Nanobody mutations at a histidine kinase surface

The target is a histidine kinase from Pseudomonadota, and the sequence used may be a single domain of it. The site spans helices, strands and adjoining loops.

Target sequence: MYVGDILRTNRAPAVTIGSSETVSIAANLMYASNVGALVVRNGSRSVDAAVIGMFSERDVVAVIAERGTGGLAAKVAQFISPRPLLSCNSQDALTDVERLMARHDIRHIPVIDNGRLVGVVSMRDIGFALEEAACAA

Starting nanobody (VHH): QLQLVESGGGLVQAGGSMRLSCAASGFTFIYWTGWHRQAPGKQRELVAKIEDGRTTYDDSVKGRFTISRDNTKNTVYLQMNSLKVEDTAVYYCAALVEEDYVLDLYWGQGTQVTVSS

Modelled complex:
Amino acid sequence: MYVGDILRTNRAPAVTIGSSETVSIAANLMYASNVGALVVRNGSRSVDAAVIGMFSERDVVAVIAERGTGGLAAKVAQFISPRPLLSCNSQDALTDVERLMARHDIRHIPVIDNGRLVGVVSMRDIGFALEEAACAA
Amino acid sequence: QLQLVESGGGLVQAGGSMRLSCAASGFTFIYWTGWHRQAPGKQRELVAKIEDGRTTYDDSVKGRFTISRDNTKNTVYLQMNSLKVEDTAVYYCAALVEEDYVLDLYWGQGTQVTVSS
């Protein structure tokens, strides 16, 4: 079972934000769009900008815990890991992606095909899909 | 190329009314659109959003502001009534635009609204 199978059955769109936007804007966008995580693109806004990370509700909680409400004015860029982006593609096996996400303690991963963002999958999405496939067997 | 062009801002006296317009061009699908504002020294905050006919308002503007959308003109409006000095801000049009299941947020350049006492 592949990442692409989740994208075909779960049509939830990937919501993006520029890394120069504030944490406050990120939180507002997650709420307004009913998503738990945003895909972060380099810069303030550009559809062609490279994906450089993820920013989640968990990250908002961490910002507030570390800096208080003053952290809401900080740029998302300040909270993006300097490490290489963790991503997957539509042809990756779900079990391999689940293992990668568990090893790095991440709950959302961007799906990138041929350098293009095509979606986001969550650990919950993967777990549900793997459990459903096991029951159908 | 997506462009969001705001118009209608300016100076108005407290208690007055003003209508903002935001024209969107260059796209086939806008998931939602809305207005945010940023007062001096404050963070940008959501004022009103419209998605598939459903509207959402910040509590500070409920009953005074009305968002509407004309799909034939790809234009969103913010009618602002009973304006207060604390409504003074730069107002930004925002649109969440979908292409191939990816939603990107776009901003206009902003329009100044100044409410004098």

Structures and outcomes alike are computed rather than measured, each effect coming from a comparison of modelled interfaces. Numbering is sequential along each chain and follows no antibody scheme. Residues belong to the binder unless marked as the target's, and each variant is compared with the best design so far, called the parent.

The first variant combines p.Tyr101Trp and p.Tyr106Phe in CDR3. Tyr101 lies against target Arg11 and shares a backbone hydrogen bond with target Ala14, while Tyr106 touches target Arg45 and Val47. Predicted binding is essentially unchanged, and the parent stays. Trp101 keeps both contacts, whereas Phe106 has no persistent partner, suggesting that the Tyr106 contacts are dispensable or offset elsewhere.

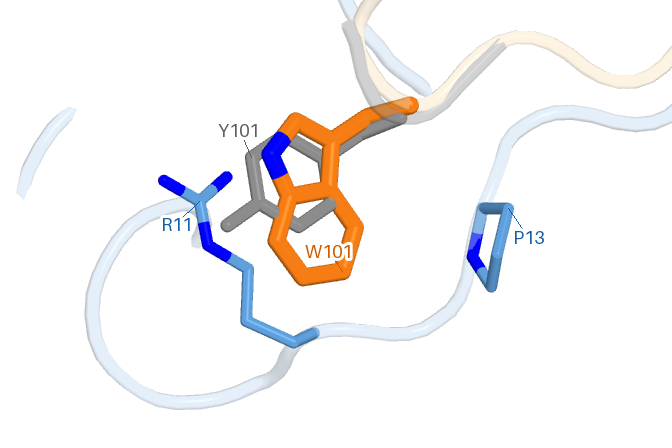
Position 101 in p.Tyr101Trp, with the old side chain gray, the new one orange, and target Arg11 and Pro13 blue. In every panel, a dashed line is a polar contact in that particular model; the text counts only contacts that most of the models share.

In p.Leu96Thr with p.Asp104Gln, the original leucine only grazes target Val15, Leu29 and Ser33. The aspartate hydrogen-bonds to target Thr16, touches target Val47 and forms a salt bridge with target Arg41. Predicted affinity falls sharply, and the binder cannot be placed reliably. Losing the salt bridge may contribute, but the two effects are not separated.

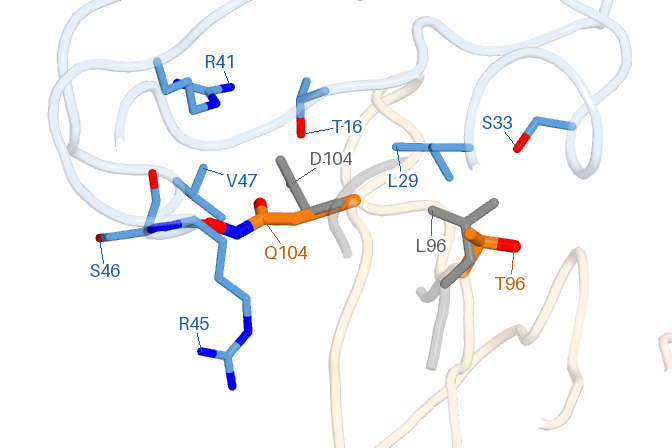
The mutations p.Asp104Gln and p.Leu96Thr, with target Thr16, Leu29, Ser33 and Arg41.

Next, p.Val102Pro and p.Asp104Pro replace a valine resting on target Leu117 and Val118, and the same aspartate. Predicted binding is reduced, with no dependable pose. Proline lacks a backbone NH and restricts the chain, so it may disturb the pairing of CDR3 with the target strand at Ala14 and Thr16.

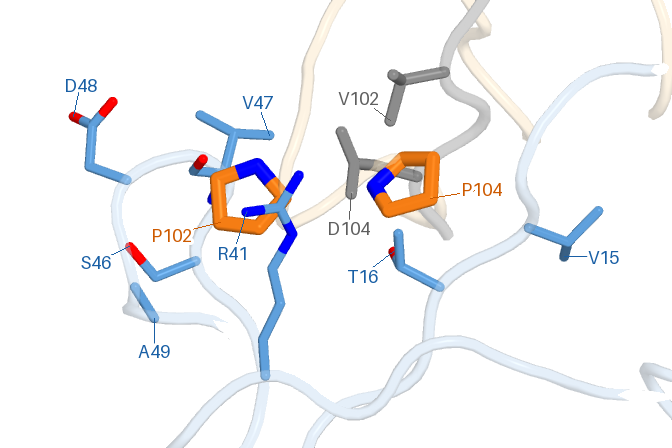
The p.Asp104Pro and p.Val102Pro variant laid onto the parent's pose, near target Thr16, Arg41 and Val47.

On its own, p.Val102Met lengthens the side chain that meets target Leu117 and Val118. Predicted affinity is lower. The pose is too uncertain for contacts to explain why.

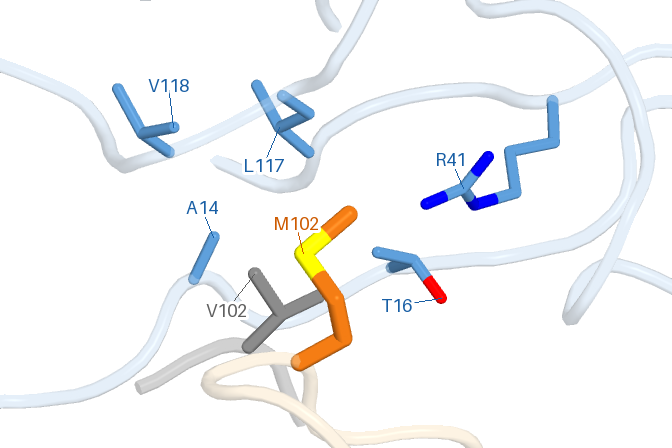
The p.Val102Met site beside target Thr16, Leu117 and Val118.

The single mutation p.Asp104Ser removes the carboxylate that engages target Thr16 and Arg41. Predicted affinity decreases greatly, and no reliable pose emerges. Serine probably offers neither the charge to pair with the arginine nor enough surface to compensate.

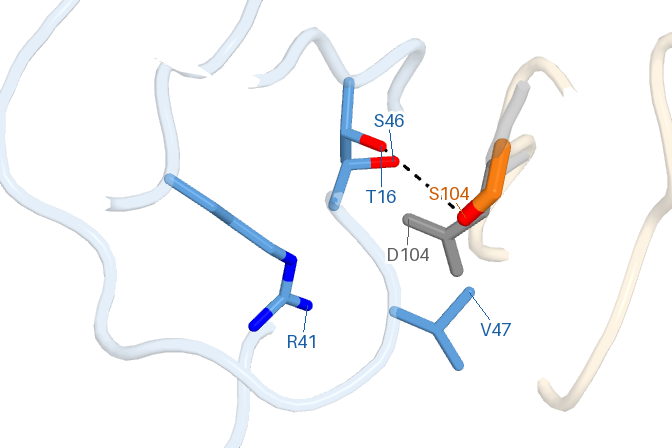
The p.Asp104Ser site among target Thr16, Arg41, Ser46 and Val47.

Still on the starting design, p.Trp32Ile is paired with p.Leu103Ala. Trp32 in CDR1 brushes target Leu29, Ala32 and Ser33. Leu103 touches target Pro13 and Val15, and its backbone hydrogen-bonds to target Ala14 and Thr16. Predicted binding is improved, and this variant becomes the parent. Ala103 keeps the leucine's contacts, Ile32 meets target Ala32, and Leu96 and Glu98 settle against target Val15 and Pro13 respectively. A smaller residue at 103 may let the loop sit closer, though neither mutation is tested alone.

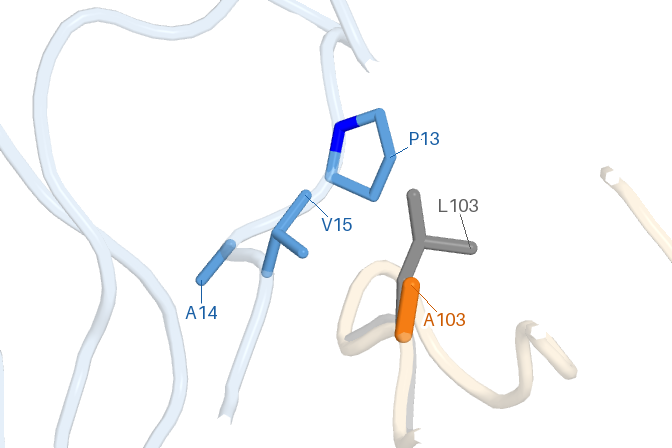
The p.Leu103Ala site with target Pro13, Ala14 and Val15.

Another variant carries p.Asp52Gly, p.Tyr101Arg and p.Val102Phe. Asp52 in CDR2 has no lasting contact, Tyr101 touches and hydrogen-bonds to target Arg11, and Val102 meets target Leu117. Predicted affinity is far lower, and the placement is uncertain. Repulsion between Arg101 and target Arg11, or crowding by Phe102, could be responsible.

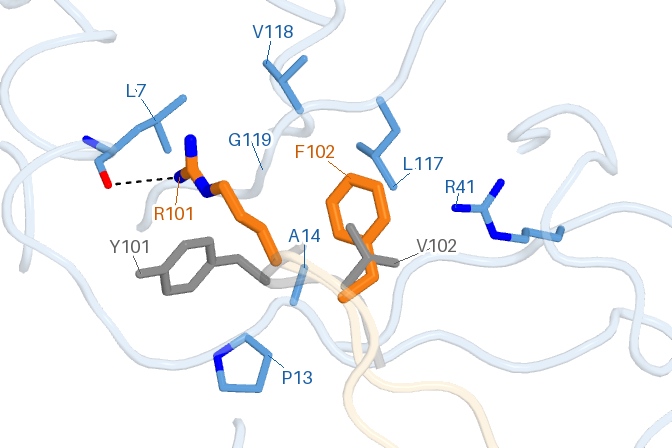
The mutations p.Tyr101Arg and p.Val102Phe, with target Leu7, Ala14, Leu117 and Val118.

With p.Ile32Trp and p.Glu98Gln, tryptophan returns where isoleucine touches target Ala32, and the glutamate against target Pro13 loses its charge. Predicted affinity rises, and both mutations are carried forward. Trp32 now lies against target Leu29 and Ala32 and hydrogen-bonds to target Ser33, while Gln98 stays on target Pro13. The indole's broad face and NH plausibly suit this helix, although the glutamine may share the credit.

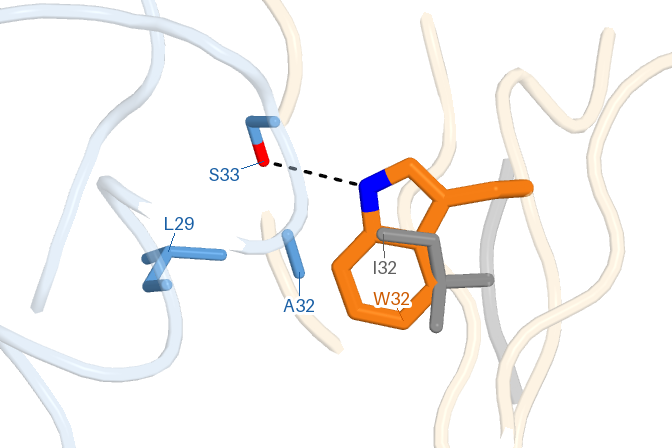
The p.Ile32Trp site beside target Leu29, Ala32 and Ser33.

The pair p.Tyr31Asn and p.Tyr106Arg replaces one ring lying on target Pro13 and another that skims target Val47. Predicted binding is reduced. Asn31 and Arg106 hydrogen-bond to the target backbone at Ala32 and Arg45 respectively, but Trp32 loses its bond to target Ser33, and framework Gln43 leaves target Ser24 and Ala73. The new bonds apparently do not repay these losses.

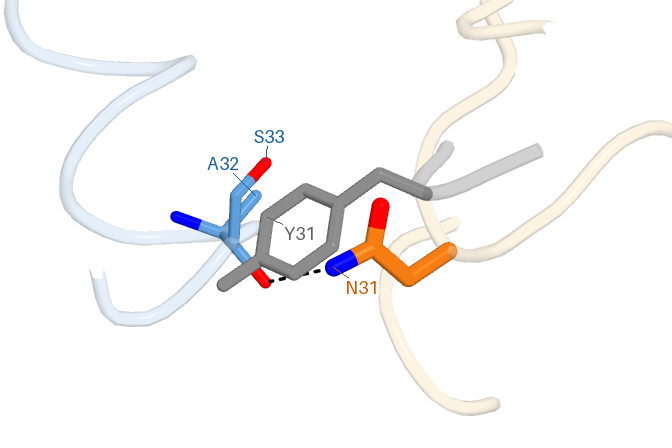
The p.Tyr31Asn site near target Ala32 and Ser33, with the parent laid onto the variant's pose.

The mutations p.Tyr31Leu, p.Tyr101Ala and p.Val102Met come together. In the parent, Tyr31 touches target Pro13, Tyr101 target Leu7, and Val102 target Leu117 and Val118. Predicted affinity increases, making this the parent. Leu31 makes only light contact with target Pro13, and Ala101 retains the backbone bond to target Ala14 while meeting target Val118. Met102 reaches across target Thr16, Ser46, Val47 and Leu117. Since methionine alone lowers predicted affinity in the starting design, any benefit probably depends on context, perhaps the small alanines now flanking it.

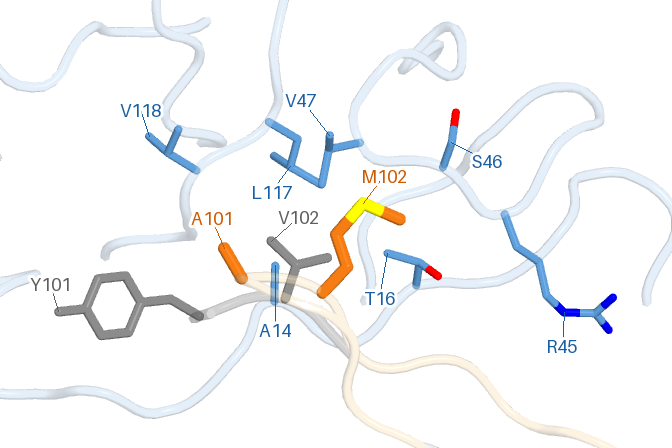
The mutations p.Val102Met and p.Tyr101Ala, with target Ala14, Thr16, Val47, Leu117 and Val118.

A further variant combines p.Lys49Val, p.Gln98Trp and p.Ala101Trp. Lys49 in CDR2 hydrogen-bonds to the backbone of target Ala32, Gln98 touches target Pro13, and Ala101 touches target Val118. Predicted affinity falls. Trp98 spreads over target Arg11, Ala12 and Pro13, and Trp101 keeps the alanine's contacts, but Val49 cannot make the lysine's hydrogen bond. That loss, or the added bulk, may outweigh the extra packing.

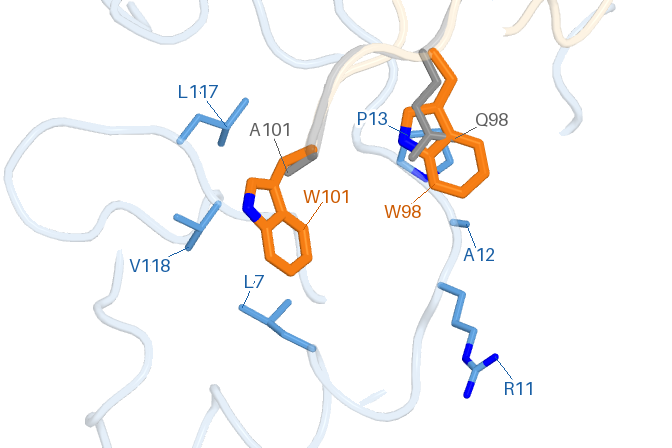
The mutations p.Ala101Trp and p.Gln98Trp, with target Arg11, Ala12, Pro13 and Val118.

The single mutation p.Asp104Phe replaces an aspartate that now hydrogen-bonds to target Thr16 and forms salt bridges with target Arg41 and Arg45. Predicted affinity is higher, and the mutation is kept. Phe104 nestles against target Arg41, Arg45, Ser46 and Val47. Arginine has a flat guanidinium group and an aliphatic stem, both good partners for a ring, so broad packing likely more than replaces the polar bonds, which serine could not do.

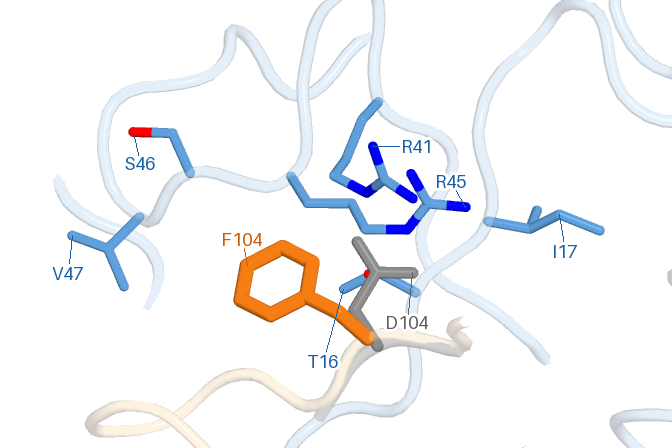
The p.Asp104Phe site among target Thr16, Arg41, Arg45, Ser46 and Val47.

With p.Phe104Glu, an acid takes the place of the ring lying against those target residues. Predicted binding is greatly reduced. Glu104 forms a salt bridge with target Arg41 and touches target Arg45, but does not keep the contacts with target Ser46 and Val47. Covering this patch seems to matter more than matching its charge.

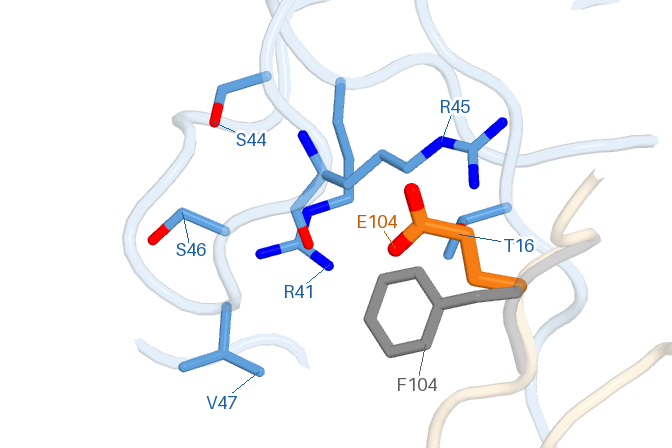
The p.Phe104Glu site with target Arg41, Arg45, Ser46 and Val47.

Together, p.Gln98Glu, p.Met102Val and p.Ala103Leu restore three starting residues. Gln98 and Ala103 touch target Pro13, Ala103 also pairs with the target strand, and Met102 spans target Thr16, Arg41, Val47 and Leu117. Predicted affinity falls steeply, leaving no trustworthy pose. The starting design accommodates all three restored residues, which suggests that the loop's positions depend on one another.

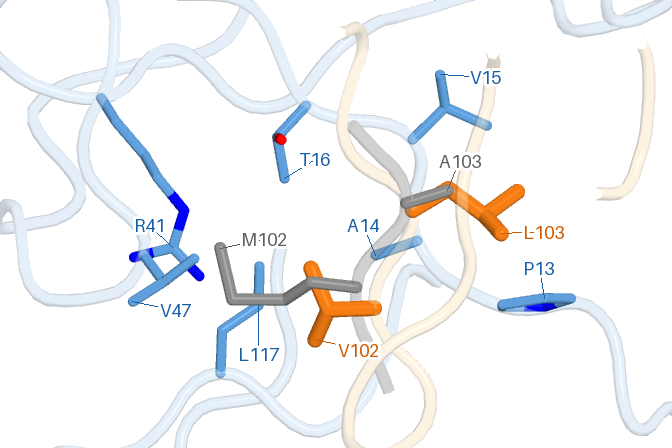
The mutations p.Ala103Leu and p.Met102Val, with target Pro13, Val15, Thr16 and Leu117.

In p.Leu96Asp, the residue replaced is a leucine resting on target Val15. Predicted affinity is much lower, and the binder's position is unresolved. The likely cost is burying a charge against a nonpolar surface.

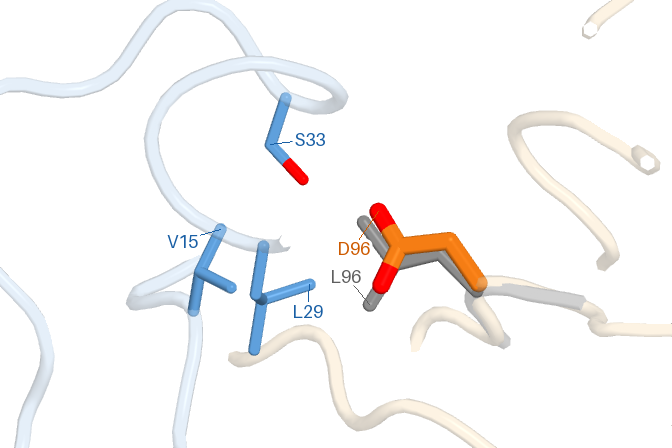
The p.Leu96Asp variant laid onto the parent's pose, near target Val15, Leu29 and Ser33.

The pair p.Trp32Asn and p.Ala101Glu changes the tryptophan that engages target Ala32 and Ser33, and the alanine that meets target Ala14 and Val118. Predicted affinity decreases sharply. Glu101 preserves the alanine's contacts, but Asn32 finds no stable partner, and the backbones of framework Arg44 and Leu46 lose their hydrogen bonds to target Asn28. A loosened hold on the helix is a plausible cause, though the new charge may also contribute.

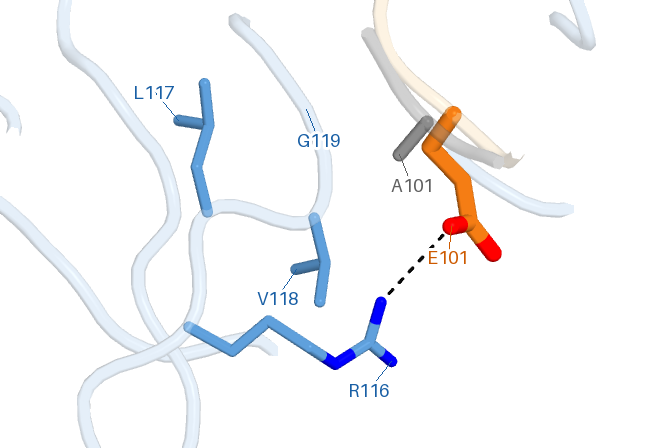
The p.Ala101Glu site beside target Arg116, Leu117 and Val118.

The best design overall is the variant that introduces p.Asp104Phe, which also carries p.Tyr31Leu, p.Glu98Gln, p.Tyr101Ala, p.Val102Met and p.Leu103Ala. Its interface is modelled with confidence, and its predicted affinity is far higher than that of the starting design.

Final sequence: QLQLVESGGGLVQAGGSMRLSCAASGFTFILWTGWHRQAPGKQRELVAKIEDGRTTYDDSVKGRFTISRDNTKNTVYLQMNSLKVEDTAVYYCAALVQEDAMAFLYWGQGTQVTVSS

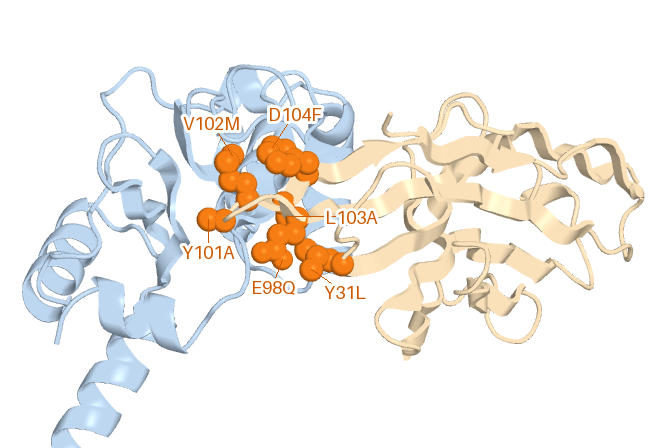
The whole final complex, with the target pale blue, the binder pale orange and side chains that differ from the start as orange spheres.

The predictions favor a CDR3 whose backbone at 101 and 103 pairs with target Ala14 and Thr16. The preferred combination has alanine at both positions, a flexible methionine between them, and a neutral glutamine at 98 against target Pro13, although these preferences emerge only from grouped mutations. Single mutations support an aromatic ring at 104, against target Arg41 and the target loop from Arg45 to Val47, and a nonpolar residue at 96, against target Val15. Along the target helix, the favored design keeps Trp32 and Lys49 at target Ala32 and Ser33, backed by framework Gln43, Arg44 and Leu46. The predictions argue against aspartate at 96 and serine or glutamate at 104, and more tentatively against prolines at 102 and 104, a small polar residue at 32, and the loss of Lys49.